Design review of a minibinder against a bacterial N-acetyltransferase

The target was a bacterial N-acetyltransferase, or possibly one domain of it. Its sequence: MEKDYLIRLEQPADYRETEAMVREAFWNVYRPGCYEHYVLHVLRKSSEFVPQLNLVMEKGHQIIGQICFVKAKMVDKNGNEVPVLTFGPLSIAPAYQRKGYGKKLLDYGIAQARKWGALYYALKVT

The starting design was an 88-residue minibinder: MDFELSALFEPGRVLRILFIRRRDGSITVRYATDEEGVVALADAAVRAAERGEPIVVIDYDLPKSEEELEEALEEARELAERVFAALD

In silico complex, binder last:
Amino acid sequence: MEKDYLIRLEQPADYRETEAMVREAFWNVYRPGCYEHYVLHVLRKSSEFVPQLNLVMEKGHQIIGQICFVKAKMVDKNGNEVPVLTFGPLSIAPAYQRKGYGKKLLDYGIAQARKWGALYYALKVT
Amino acid sequence: MDFELSALFEPGRVLRILFIRRRDGSITVRYATDEEGVVALADAAVRAAERGEPIVVIDYDLPKSEEELEEALEEARELAERVFAALD
Repeated sequence: MEKDYLIRLEQPADYRETEAMVREAFWNVYRPGCYEHYVLHVLRKSSEFVPQLNLVMEKGHQIIGQICFVKAKMVDKNGNEVPVLTFGPLSIAPAYQRKGYGKKLLDYGIAQARKWGALYYALKVT
Repeated sequence: MDFELSALFEPGRVLRILFIRRRDGSITVRYATDEEGVVALADAAVRAAERGEPIVVIDYDLPKSEEELEEALEEARELAERVFAALD
């Protein structure tokens, strides 16, 4: 039995390929076109971005999946805060969707986030 | 949420679902589709964090029907349970 994919940290050399895959995964899903690849581009520069949790999934020397995590907070009406870890986007290349890769990438990402110290999560599901 | 997070979570209306894993292992769920409800969820999340209880918040686009709402709640519960299990 052979695992045919690898999950690893995204490197700067991956950025163009990752963003192209993200664009393809979200194209016309929520609106004509998409902006999720631009969101990822901007998020990497944010002080809230967690580079230790910026992951890609490779299969056959191509990036087929991506997840990243960002620090955020929920604030109650009195100003009390709960730090949460949010992800977005979570992307799987269209040819690999509905085959369990998204679940594998999410599980790995959450396990890494737990090791990083996160207990409180905010997620957006499509 | 601060300005950077609101850009990520789409500032429009959403279905927001809060899951809290209680100390006894049970999971409570609450959801909201309007601003007042979202504020109440934040209050609950802060209290859970004060008790050391893990939370998962999941947003969906606002459902267009009761059937879509029920499907979202079911899917969200499965996802939240996976996240909670990964915390162990």

The site centered on the target strand from Y120 to V125, flanked on one side by M74, D76, K77 and V82 and on the other by a helix bearing K103, D107, I110 and R114. The binder paired its third strand with that central strand and laid its second and third helices against the respective flanks. All structures and binding outcomes here were computed, and none was measured in an experiment.

Each trial made one or more replacements in the incumbent, the best binder up to that point.

Trial 1 introduced F9A/V39R/V46R. In the starting design, F9 touched the target's A122, V39 its K77, and V46 its D76, N80 and V82. Predicted binding went up, and the variant became the incumbent. The pose shifted: A9 had no consistent contact, R39 stayed against K77, and R46 kept N80 and V82. The arginines may have suited the polar surface around the acidic D76, but the three replacements were not tested separately.

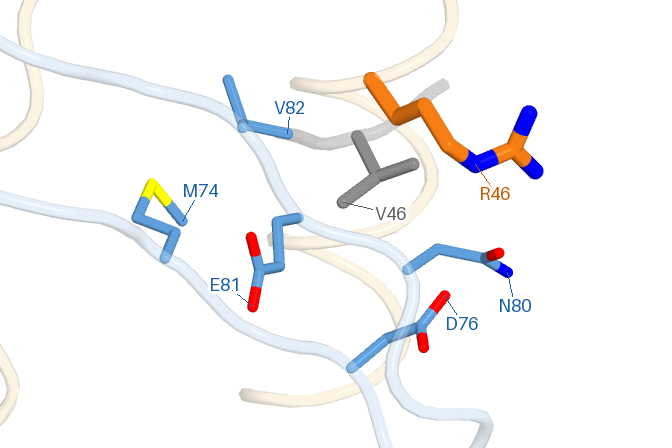
V46R beside target M74, D76, N80, E81 and V82, with the old side chain gray, the new one orange and target residues blue. In every panel, a dashed line is a polar contact in that particular model; the text counts only contacts that most of the models share.

Trial 2 tested D59L/E75W. D59 lay against target K124 and made backbone hydrogen bonds to L123 and V125, while E75 only grazed V125. The variant was a far weaker binder in the prediction. L59 kept the same contacts and W75 reached V125, but the pose moved and the salt bridge from binder D61 to K124 disappeared. Removing an acid beside that lysine or adding a bulky ring could have been responsible.

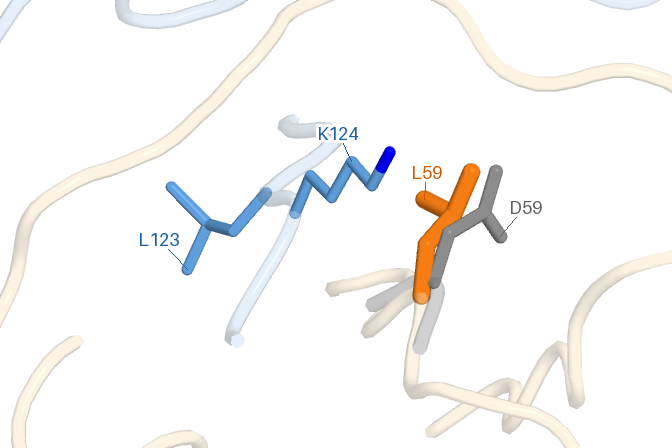
D59L with target L123 and K124.

Trial 3 combined A7E/A42L/V57L. A7 had no regular partner, A42 touched target D76, and V57 rested on target M74 and A122 within the strand pairing. The set strongly disfavored predicted binding. E7 remained out of contact, L42 added M74, and L57 lost A122. Two larger side chains may have crowded each other around M74.

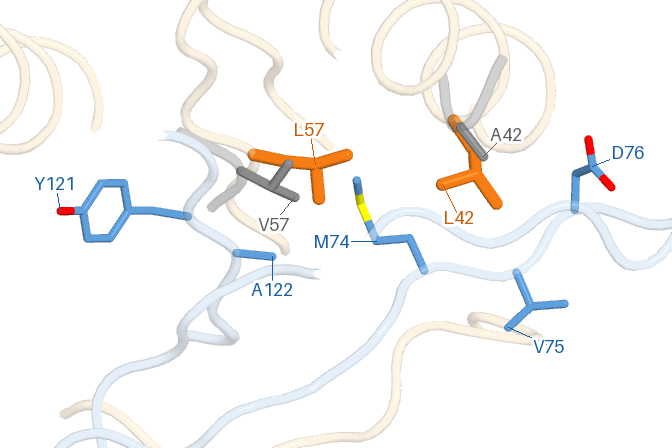
V57L and A42L with target M74, V75, D76, Y121 and A122.

Trial 4 made A42Y/E75W, replacing the alanine against target D76 and the glutamate at the edge of target V125. Computed binding fell sharply. The variant could not be placed reliably on the target, so its contacts could not be read. Tyrosine may have been too large for position 42, although W75, shared with trial 2, was also suspect.

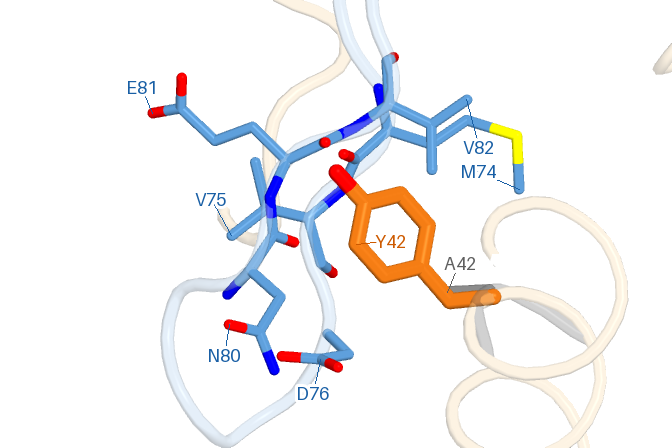
A42Y, with the variant laid onto the incumbent's pose, among target M74, V75, D76, N80, E81 and V82.

Trial 5 was I58E, at a strand residue touching target L123. The variant was predicted to bind about as well as the incumbent and was not kept. E58 still met L123, probably through the nonpolar part of its side chain. Binder D59 and D61 both lost target K124, which suggested that the broken salt bridge alone did not explain trial 2.

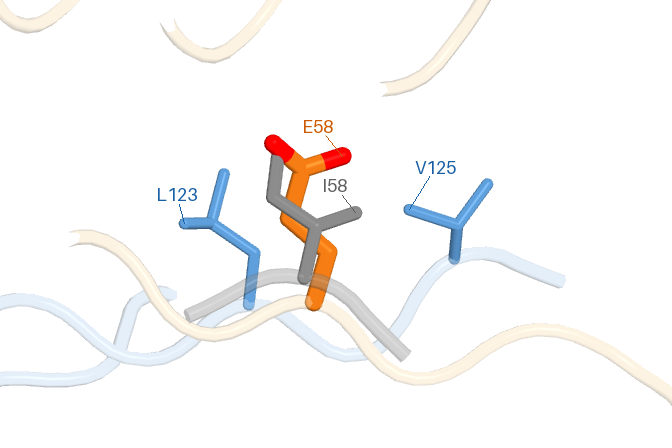
I58E with target L123 and V125.

Trial 6 isolated V57L, at the valine resting on target M74 and A122. The replacement disfavored modelled binding. L57 kept both contacts and its backbone hydrogen bonds, while binder R46 and R82 eased away from target N80 and D107, respectively. Valine branches at its beta carbon, a shape that favors strands, and leucine may have supported the pairing less well. The larger drop in trial 3 implied a further cost from A7E or A42L.

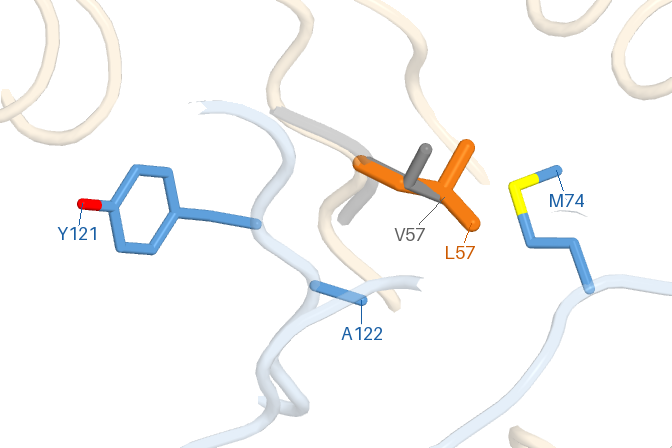
V57L with target M74, Y121 and A122.

Trial 7 tested A49Y, where the alanine touched target Y120 and hydrogen bonded to it through the backbone. Predicted binding stayed about level, and the incumbent stood. Y49 spread over target V82, P83 and Y120, but the hydrogen bond was gone and other contacts along the binder's second helix rearranged. The gains and losses may have cancelled.

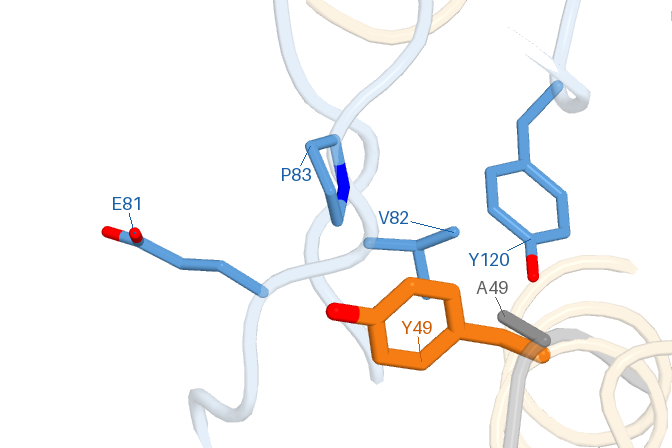
A49Y with target E81, V82, P83 and Y120.

Trial 8 placed V83P in the binder's third helix, where the valine sat against target I110 and Y121. The variant was computed to be a much weaker binder, and no dependable pose emerged. Proline lacks the backbone hydrogen that a helix needs, so it probably distorted the segment facing the target's helix.

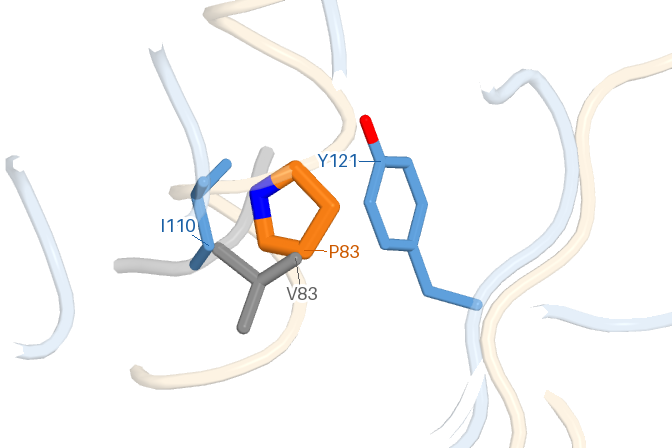
V83P with target I110 and Y121.

Trial 9 made L87D near the end of the same binder helix, where the leucine contacted target I110, R114 and Y121. This strongly disfavored binding in the model. D87 held no lasting contact, even with R114 as a possible charge partner. The patch appeared to need a nonpolar side chain, and a short carboxylate would be costly to bury there.

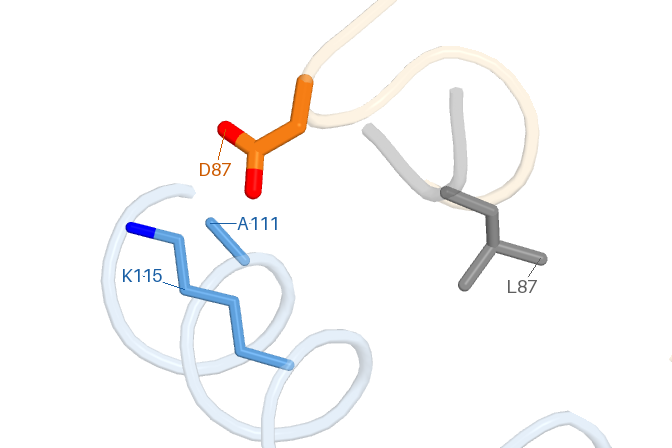
L87D, with the old binder laid onto the new pose, near target A111 and K115.

Trial 10 was I55F. The isoleucine touched target Y120 and made backbone hydrogen bonds to L119 and Y121. Predicted binding rose greatly, and the variant became the incumbent. F55 preserved those interactions and also reached target V82 and V84, while binder P54 settled against L119. The ring likely filled a hydrophobic space that isoleucine had left partly empty, without disturbing the strand pairing.

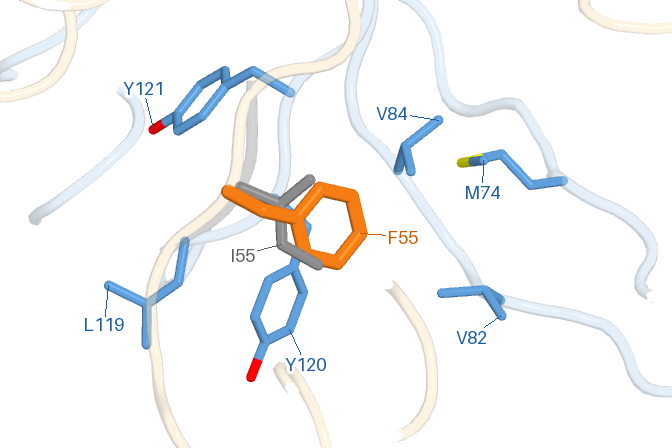
I55F with target M74, V82, V84, L119, Y120 and Y121.

Trial 11 combined F3W/V57Q/I58F. F3 lay among the target's F87, L90, L123 and V125, V57 on its M74 and A122, and I58 on its L123. The variant was predicted to be a far weaker binder. W3 moved to target V39 and L43, Q57 kept the valine's partners, and F58 added V125, while binder L79 and V83 lost contact with the target strand. A polar amide in a nonpolar setting was one plausible cost, but either larger ring could have contributed.

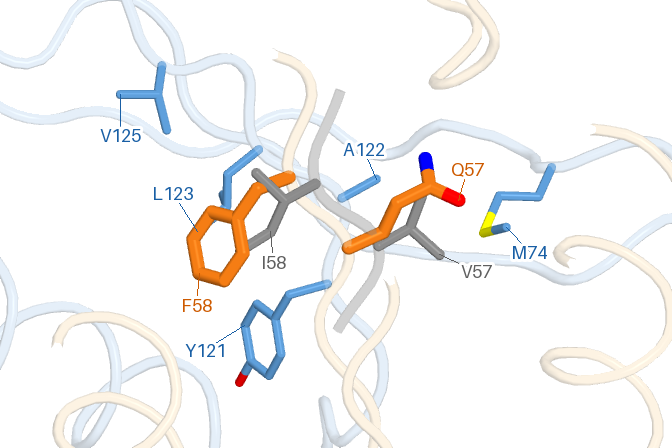
V57Q and I58F with target M74, Y121, A122, L123 and V125.

Trial 12 tested A42K, at an alanine that by then touched target M74 and D76. The replacement weighed heavily against predicted binding. K42 contacted target M74 and V75 and hydrogen bonded to the V75 backbone, but formed no salt bridge with D76. Binder R39 and D43 lost their close contacts with K77 and D76, respectively. As with the leucine and tyrosine variants, the result suggested that the helix sat too close here to accept a large side chain.

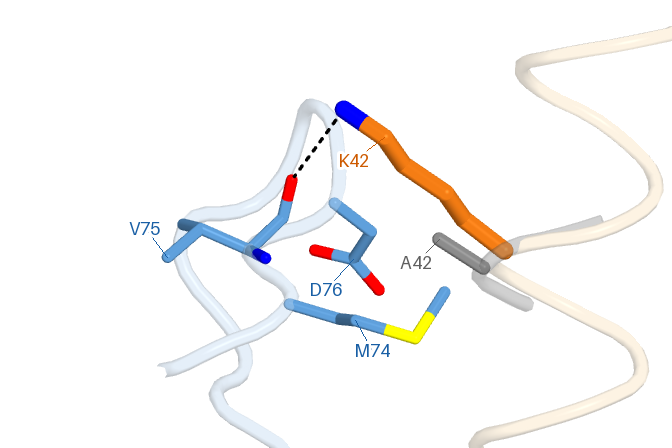
A42K with target M74, V75 and D76.

Trial 13 made D43K/F55V. D43 formed a salt bridge with target K77 while lying close to the like-charged D76, and F55 covered target V82, V84 and Y120. Computed binding went down. K43 only brushed D76, and V55 kept its backbone bonds and Y120 but no longer reached the valines. Given trial 10, losing the ring was the likely cause, and the effect of the charge reversal remained unresolved.

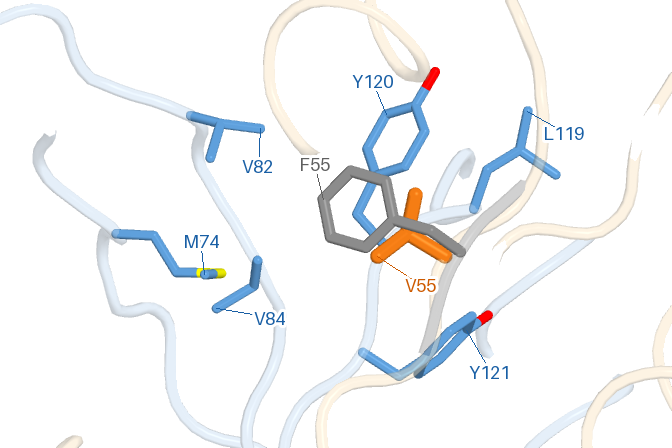
F55V with target M74, V82, V84, L119, Y120 and Y121.

Trial 14 introduced V56L/V57I. V56 made only glancing contact with target Y121 and L123, and V57 rested on target M74 and A122. The variant was a stronger predicted binder and became the incumbent. L56 lay against Y121, and I57 kept the valine's contacts. Elsewhere, binder L8 gained L123 and R39 hydrogen bonded to the backbone of target V75, although F55 lost target V82 and V83 lost Y121. Leucine's reach at 56 may have helped, as may isoleucine's added bulk with beta branching intact, but neither was tested alone.

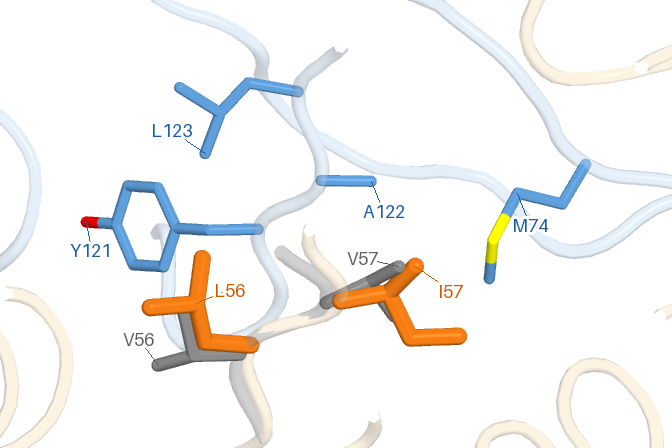
V57I and V56L with target M74, Y121, A122 and L123.

Trial 15 was P54L, in the loop leading into the binder's third strand, where the proline touched target L119. The change strongly disfavored modelled binding. L54 merely skimmed target L119 and Y120, and the contacts just gained by binder L8 and R39 vanished. Proline's rigid ring probably held the start of the strand in position.

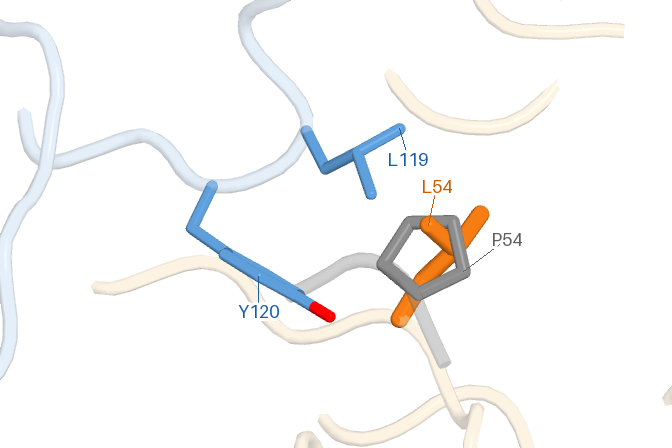
P54L with target L119 and Y120.

Trial 16 tested R82L/L87R. R82 lay along target K103, L106 and D107, forming a salt bridge with D107, and L87 contacted target I110, R114 and Y121. Predicted binding declined. L82 touched D107 and I110, and its backbone hydrogen bonded to R114, but the salt bridge was gone. R87 hardly reached the like-charged R114. Both replacements plausibly cost something, and the retreat at 87 echoed that of aspartate.

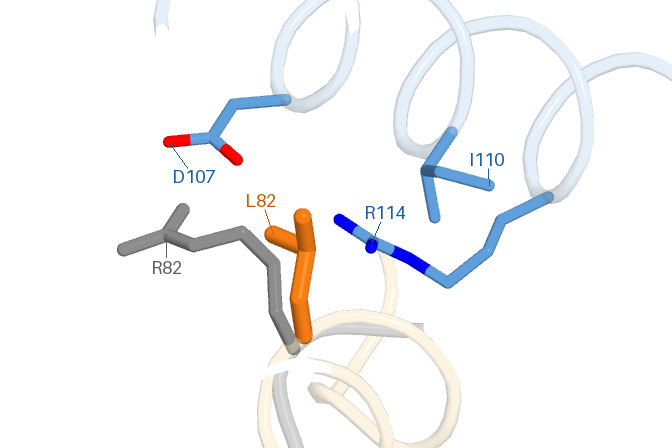
R82L, with the old binder laid onto the new pose, near target D107, I110 and R114.

Trial 17 combined R39K/D43A/G52K. R39 touched target K77 and bonded to the V75 backbone, D43 lay against target D76 and K77, and G52 grazed target L119 and Y120. The variant was about as effective as the incumbent in the prediction and was not kept. K39 retained K77 without the hydrogen bond, A43 retained D76, and K52 stayed peripheral. These positions may have been tolerant, or relief of the repulsion from D76 may have offset the lost contacts.

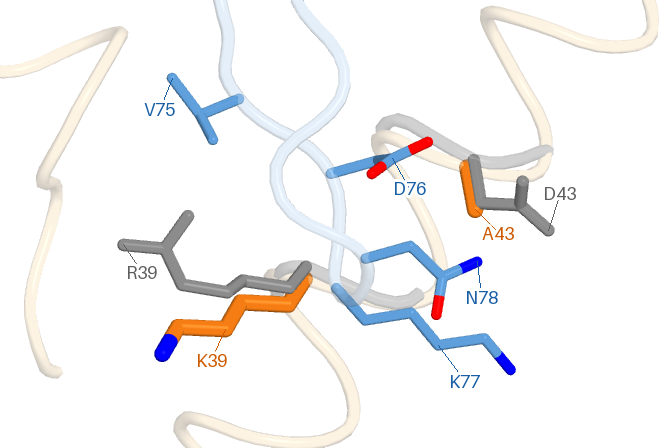
R39K and D43A with target V75, D76, K77 and N78.

The best design overall came from trial 14 and carried F9A/V39R/V46R/I55F/V56L/V57I. It was predicted to bind far better than the start, with a confidently modelled interface. Its sequence: MDFELSALAEPGRVLRILFIRRRDGSITVRYATDEEGVRALADAARRAAERGEPFLIIDYDLPKSEEELEEALEEARELAERVFAALD

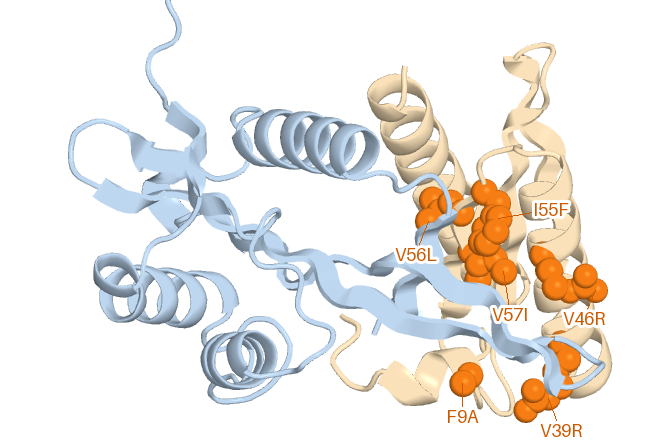
The final complex, with the target pale blue, the binder pale orange and the side chains that differ from the start as orange spheres.

The predictions favored a binder whose strand, from position 55 to 59, paired backbone to backbone with the target from L119 to V125. The clearest preference was for phenylalanine at 55, which in the final design met target M74, V84 and Y120. Proline was favored just before it, and L56 with I57 was favored as a pair. The better designs all had a beta-branched hydrophobic residue at 57, over target M74 and A122, and kept the acidic D59 and D61 near target K124, though the separate value of those acids was not established.

On the flanks, the predictions favored a small residue at binder position 42 and an unbroken third helix presenting the nonpolar V83 and L87 to the patch around target I110, probably helped by R82 pairing with target D107. Binder positions 49 and 58 accepted the replacements tried, as did 39, 43 and 52 when changed together. The features to avoid were bulk at 42, leucine at 54 or 57, proline at 83 and a charge at 87, with glutamine at 57 and tryptophan at 75 suspect only from combined trials.